Biochemist: The target is a bacterial Ig-like domain-containing protein from Enterococcus.

Target sequence: SEFTVTVKEDKTNIKTKDSTLYVGEKWNPEDNFVSATDEDGKEIPWEDSRITKNGGSIDTSKSGVHKIKYTNKGKVKDVDSEFTVTVKDKLTLTVSEKLNFNEVKKSNKEQVVRREEVDKLKVTVNDGSRKGGWRLTAQINSSKDKLSPYVIFRDKNENDYHLDGSVTNIYVQPRQEHPLESSKIDIAEKWKKDTGILLKIPSKNPLAINCTYKTTITWNLVEGP

Starting minibinder: GIEDIDGKKVFYDFETGKITPSPPGATKYLITIKNKEQLERILKLIEKLPENFKEILKKEAEELFKKHPKGGTILLQFQEQEVEIKIKN

The predicted pose of the binder on its target:
Amino acid sequence: SEFTVTVKEDKTNIKTKDSTLYVGEKWNPEDNFVSATDEDGKEIPWEDSRITKNGGSIDTSKSGVHKIKYTNKGKVKDVDSEFTVTVKDKLTLTVSEKLNFNEVKKSNKEQVVRREEVDKLKVTVNDGSRKGGWRLTAQINSSKDKLSPYVIFRDKNENDYHLDGSVTNIYVQPRQEHPLESSKIDIAEKWKKDTGILLKIPSKNPLAINCTYKTTITWNLVEGP
Amino acid sequence: GIEDIDGKKVFYDFETGKITPSPPGATKYLITIKNKEQLERILKLIEKLPENFKEILKKEAEELFKKHPKGGTILLQFQEQEVEIKIKN
């Protein structure tokens, strides 16, 4: 007697991807599924019972890295795919909607104008991890207003940076191995009356008397790897 | 609308040019990129956003690829602030 054995490639497969969430966000396990195929290479949907969804629940109430594995249970072999879900601590920026400066009289001398009284200016970062790895920048985007050329950031060493130019680093918090004392960083409260965001108006002041001038600062909070 | 950027589902608002998911009340972007081709796709999707936002994304992506050749995720958050002065006689 004679028989034939045919060897056929088993195309059972599954593909997944990593994802990132903030603490308190709800994890949706389907978001990490990319595709799956049966032995013949035919697509299998996420809902199919052959797909074993290990880690159908993870604790997103605190930061952490979760390694999870989905399995496609084939007729001949099982195929796994591992991925990670990273839960990050919250990082937020709060900035007052307005920043007013003291009224100024015209002068034939250069004037450095201080912010209007110490009252309610807020520039605050809440770093939930307390581990840093972020920076706060400011810039005035392309603007045709008359005030933008005179808005500066003066650092603690009295270096002046014009905000209508390139992006200016206002505060840099390097990544720390050990948590900082506080999650809240009050950046504007660290400025003295003559540092931070100021106006520097040239000796030939082009601004007309009895006028109000406005511009807009764009603040950016950046967290990178 | 909803667009799938590099396998991550995001919400792209064609009227505002914003990419979601962002918490309500703040403009935040979690941007996952694996290579320079994906960066170029994202830059096209957000071309209507402010130039400084795009400039910052380009810079952070360059640093990301230097440290992590397979890419990663960048958080960007921005807020605007009105500045005012009055000139007196």
């Amino acid at each position: 007697s004679e028989f034939t054995v045919t060897v056929k490639e088993d195309k059972t497969n599954i593909k997944t991807k990593d994802s990132t969430l903030y603490v308190g966000e709800k994890w949706n396990p389907e978001d990490n599924f990319v595709s799956a195929t049966d032995e013949d290479g035919k697509e299998i949907p996420w809902e199919d019972s052959r797909i074993t969804k290990n880690g159908g629940s993870i604790d997103t109430s605190k930061s952490g890295v979760h390694k999870i594995k989905y399995t496609n249970k084939g007729k001949v072999k099982d195929v796994d795919s591992e991925f990670t879900v990273t839960v990050k601590d919250k990082l937020t920026l709060t900035v007052s909607e307005k920043l007013n400066f003291n009224e100024v009289k015209k002068s034939n001398k250069e004037q450095v104008v201080r912010r209007e009284e110490v009252d309610k200016l807020k520039v605050t970062v809440n770093d939930g991890s307390r581990k840093g790895g972020w920076r706060l920048t400011a810039q005035i985007n392309s603007s045709k207003d008359k005030l933008s050329p005179y808005v500066i950031f003066r650092d603690k060493n009295e270096n002046d940076y014009h905000l209508d130019g390139s992006v200016t680093n206002i505060y840099v918090q390097p990544r720390q191995e050990h948590p900082l004392e506080s999650s809240k960083i009050d950046i504007a409260e660290k400025w003295k009356k003559d540092t931070g965001i100021l106006l520097k108006i040239p000796s030939k002041n082009p601004l007309a008397i009895n006028c109000t001038y406005k511009t807009t600062i764009t603040w950016n909070l950046v967290e990178g790897p | 609308g909803i667009e799938d950027i590099d396998g991550k589902k995001v919400f792209y608002d064609f009227e505002t040019g914003k990419i979601t998911p962002s918490p309500p009340g703040a403009t935040k972007y979690l941007i996952t990129i694996k290579n320079k081709e994906q960066l170029e796709r994202i830059l096209k999707l957000i071309e209507k956003l402010p130039e400084n936002f795009k400039e910052i994304l380009k810079k952070e992506a360059e640093e990301l690829f230097k440290k992590h050749p397979k890419g990663g995720t960048i958080l960007l958050q921005f807020q605007e602030q009105e500045v005012e002065i009055k000139i007196k006689n």

Structural biologist: All structures and outcomes here are model predictions, untested by experiment.

Biochemist: The first variant changes the binder with P50K and L76E. What happens?

Structural biologist: Predicted binding is far weaker. Originally, loop residue Pro50 grazes the target's Asn141, and Leu76, in the binder's fourth strand, rests against target Val222. The variant cannot be placed reliably. A charge beside valine may be costly, but either change could be responsible.

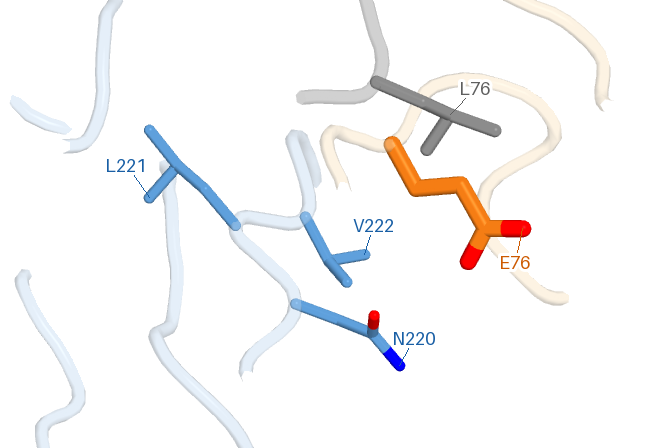
L76E near target Asn220, Leu221 and Val222, with the old side chain gray, the new one orange and target residues blue. Here and below, any dashes link polar atoms that lie close in one sampled model; the discussion ignores those that don't recur across predictions.

Biochemist: What about T73S, in that same strand?

Structural biologist: It scores above the starting design and becomes the baseline. Threonine skims target Thr20 and Pro225; serine, a methyl smaller, skims Glu223 and Pro225. Binder Gln79 and Lys86 gain contacts while Phe78 loses one, so any benefit may be indirect.

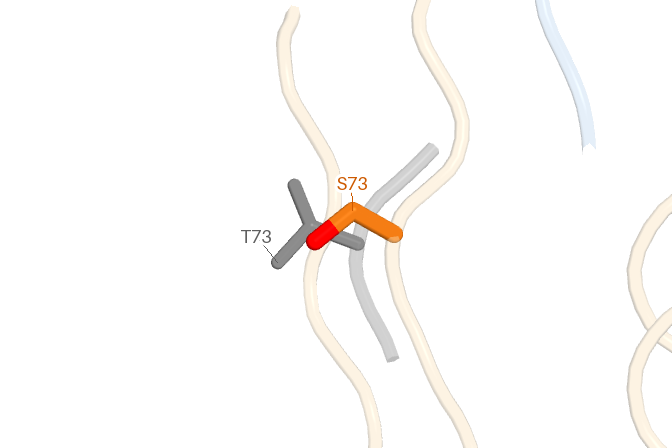
T73S, with the old binder laid onto the new pose and no target residue close enough to draw.

Biochemist: And F78Q, further along?

Structural biologist: Computed binding goes down. Phenylalanine lightly touches target Thr218, Trp219 and Asn220. Glutamine meets Thr218 and hydrogen-bonds to Asn220, but that apparently does not compensate for losing the ring.

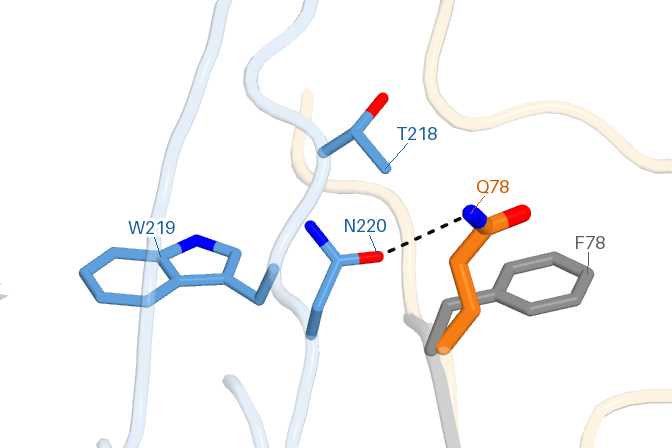
F78Q beside target Thr218, Trp219 and Asn220.

Biochemist: How does T20K with L76S fare?

Structural biologist: The calculation favors it, and both changes carry forward. Binder position 20, in the second strand, makes no lasting target contact either way. Ser76 gives up leucine's packing against target Val222, while binder Glu60 trades its salt bridge with Arg135 for a hydrogen bond to Asn220, and binder Phe53 reaches Thr218. The smaller residue may let their helix settle differently, though neither change is isolated.

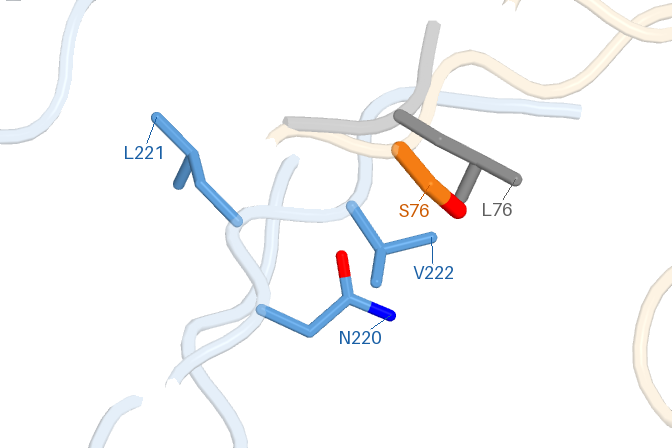
L76S near target Asn220, Leu221 and Val222.

Biochemist: What do E82D and E84Q do to the fourth strand?

Structural biologist: Predicted binding is about level, so the baseline stays. The shorter Asp82 loses the salt bridge to target Lys98 and contact with Lys214, while neutral Gln84 adds contact with Asn100. Both retain their backbone hydrogen bonds, which may matter more than charge here.

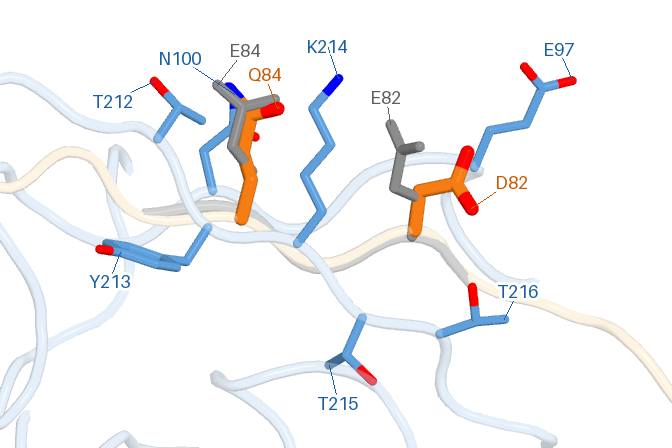
E82D and E84Q among target Glu97, Asn100, Thr212 and Lys214.

Biochemist: What about an aromatic ring, with L75F?

Structural biologist: It scores alongside the baseline. Leucine and phenylalanine both hydrogen-bond through their backbone to target Glu223, and the ring adds no steady contact.

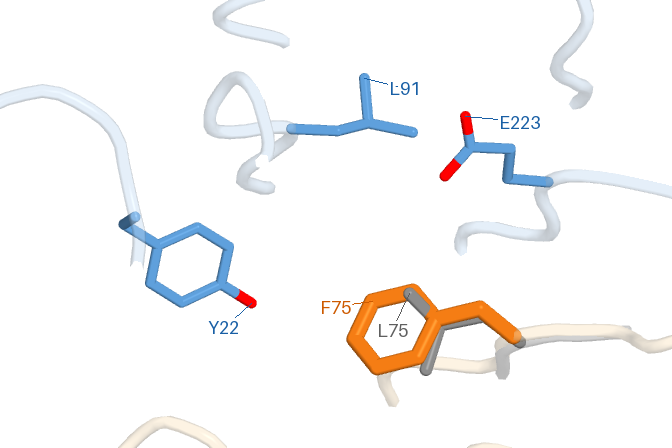
L75F near target Tyr22, Leu91 and Glu223.

Biochemist: And S76L together with Q79M?

Structural biologist: That underperforms badly in silico. Met79 keeps glutamine's contacts with target Leu93, Val95 and Trp219, but lacks its polar amide. Leu76 again lies against Val222, binder Glu60 returns from Asn220 to Arg135, and Phe53 leaves Thr218. This reversal suggests position 76 influences the helix, although methionine could share the blame.

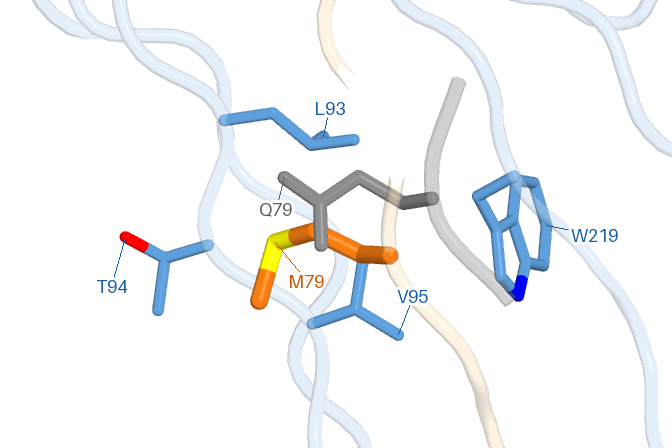
Q79M beside target Leu93, Val95 and Trp219.

Biochemist: How about L75H?

Structural biologist: Computed binding hardly moves. Histidine keeps the backbone bond to target Glu223, so this position seems tolerant of different side chains.

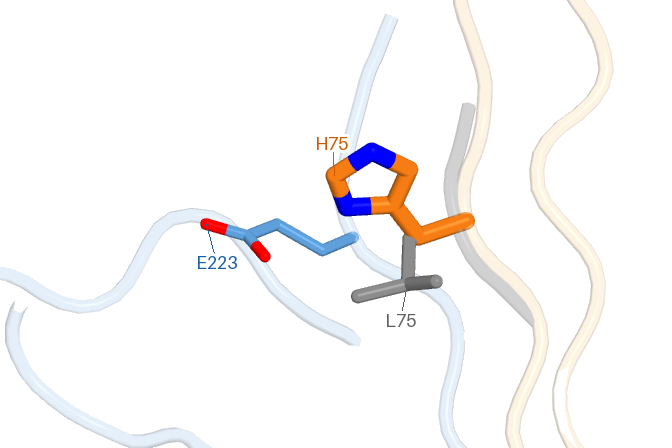
L75H beside target Glu223.

Biochemist: What comes of combining S73T, I85L and K88D?

Structural biologist: The calculation shows no clear preference. Thr73 makes the same light contacts as serine. Leu85 stays in the hydrophobic pocket of target Val104, Leu147 and Leu199, but loses Phe101 and Val113. In the binder's tail, Asp88 replaces a salt bridge to target Glu103 with a like-charge encounter. Gains and losses could be cancelling.

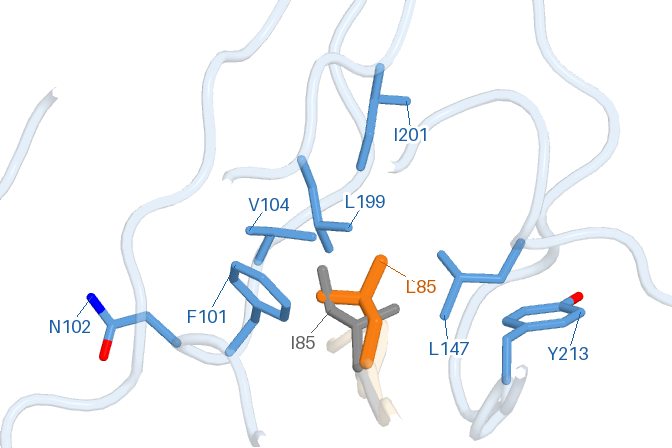
I85L among target Phe101, Val104, Leu147 and Leu199.

Biochemist: And D6I with I85L and K88D?

Structural biologist: Predicted binding is much weaker. Loop residue Asp6 brushes target Tyr22, whereas isoleucine has no stable partner. Leu85 sits as in the previous variant, and Asp88 again faces Glu103, though it also pairs with target Lys105. Repulsion may contribute, but these contacts do not explain so large a drop.

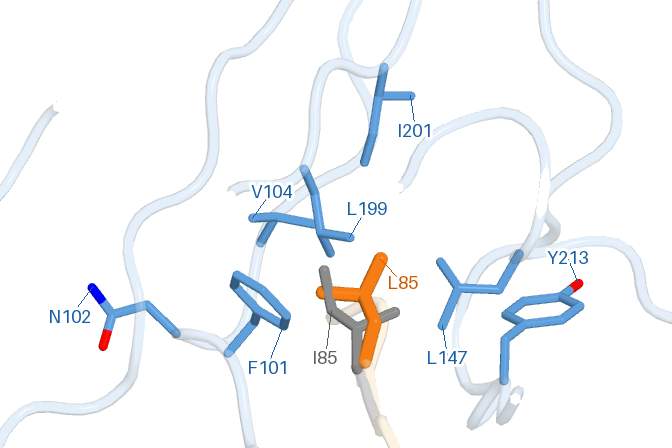
I85L near target Val104, Leu147, Leu199 and Tyr213.

Biochemist: What does V83I do in the fourth strand?

Structural biologist: It performs comparably in silico. Isoleucine keeps valine's hydrophobic neighbors, target Leu99, Phe101 and Ile217, and swaps side-chain contact with Thr215 for Val151. The extra carbon seems to fit without benefit.

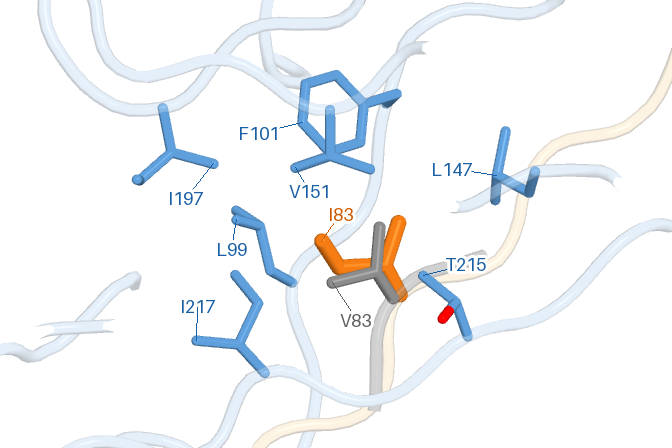
V83I among target Leu99, Phe101, Val151 and Ile217.

Biochemist: And E82I with I87F?

Structural biologist: Computed binding is essentially unchanged. Ile82 loses the salt bridge to target Lys98, which binder Glu84 picks up. At the strand's end, Phe87 keeps target Leu207 but exchanges Ala208, Ile209 and Tyr213 for Val104, Lys106 and Ile201, and some local backbone bonding is lost. The ring seems to trade contacts evenly.

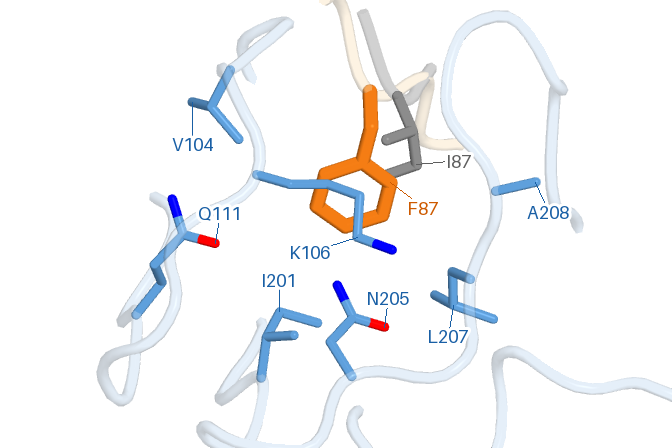
I87F near target Val104, Lys106, Ile201 and Leu207.

Biochemist: How do E84V and N89V compare?

Structural biologist: They score about level with the baseline. Val84 loses target Thr212 but keeps Lys214 and the backbone bonds to Leu99 and Phe101. The binder's terminal residue stays only loosely engaged.

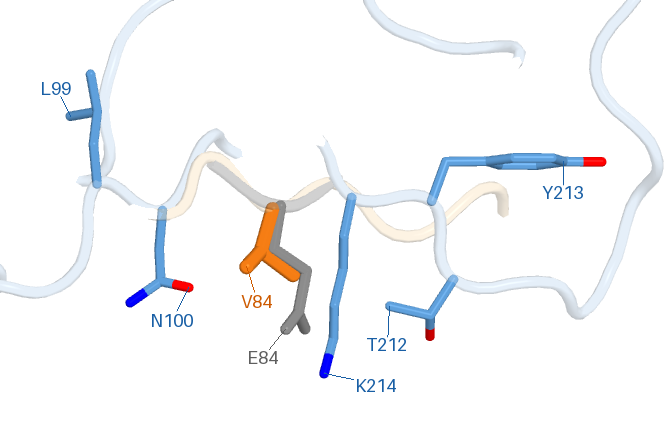
E84V beside target Leu99, Thr212 and Lys214.

Biochemist: What about D6I, S73T and I85L together?

Structural biologist: This variant outperforms the baseline in silico and replaces it. Ile6 loses the faint touch on target Tyr22, Thr73 remains peripheral, and Leu85 again meets Val104, Leu147 and Leu199. The contacts do not explain the gain. Both earlier variants with Leu85 carried Asp88, so keeping lysine may help, even though its salt bridge is absent here.

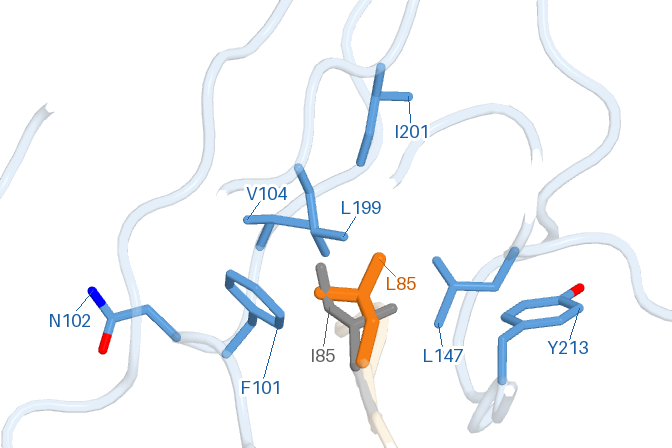
I85L beside target Phe101, Val104, Leu147 and Leu199.

Biochemist: And I56N with K86I?

Structural biologist: The calculation strongly disfavors it. Ile86 preserves lysine's contacts with target Glu103, Val104 and Thr212, but removes a positive charge beside the glutamate. In the second helix, Asn56 loses isoleucine's light contacts around target Val167 and Thr218, while binder Phe53 and Ile74 also disengage. The polar residue may unsettle the helix, but the changes cannot be separated.

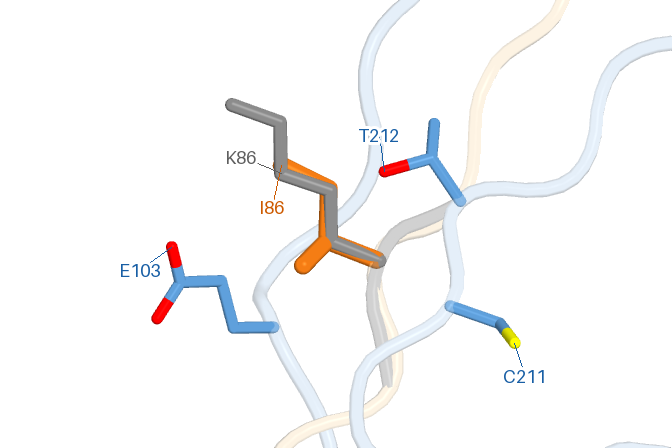
K86I beside target Glu103, Cys211 and Thr212.

Biochemist: What about K88M and N89L in the tail?

Structural biologist: Predicted binding stays similar. Met88 leans toward target Glu103 instead of Lys105 and keeps the backbone bond to Val104. Leu89 remains marginal, so a more hydrophobic tail appears to add little.

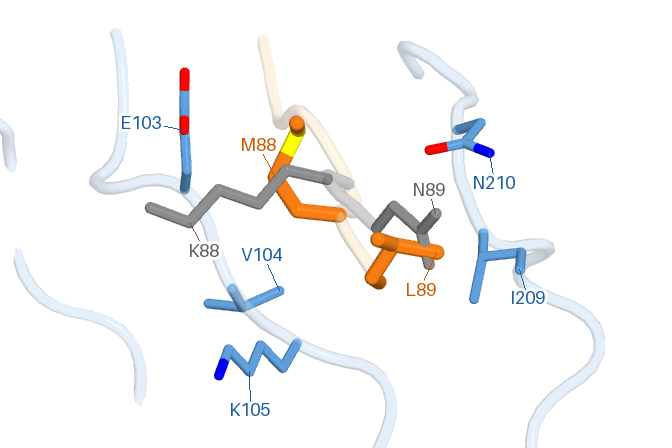
K88M and N89L near target Glu103, Val104, Lys105 and Ile209.

Biochemist: Which design is best overall?

Structural biologist: The one carrying D6I, T20K, L76S and I85L, with position 73 back to threonine. It scores far above the start, with a confidently predicted interface.

Final sequence: GIEDIIGKKVFYDFETGKIKPSPPGATKYLITIKNKEQLERILKLIEKLPENFKEILKKEAEELFKKHPKGGTILSQFQEQEVELKIKN

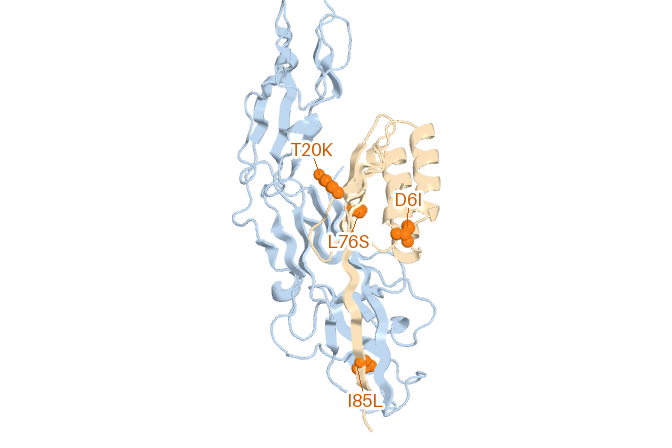
The final complex, with the target pale blue, the binder pale orange and side chains that differ from the start as orange spheres.

Biochemist: So what does this target want from a binder?

Structural biologist: The predictions favor a long strand, binder residues 75 to 87, whose backbone pairs with target residues 210 to 223 and also bonds along 97 to 104. Hydrophobic side chains fill its pockets: valine or isoleucine at 83, leucine or isoleucine at 85, and isoleucine or phenylalanine at 87. Glutamines at 77, 79 and 81 add hydrogen bonds to the target's backbone, and the second helix contributes Phe53, Glu60 and Leu64.

The calculations prefer phenylalanine to glutamine at 78 and, less certainly, a small serine at 76. Positions 75, 82, 84 and 89 are tolerant. Avoid the pairings P50K with L76E, S76L with Q79M, and I56N with K86I, and be wary of aspartate at 88 beside target Glu103, though its individual effect is unresolved.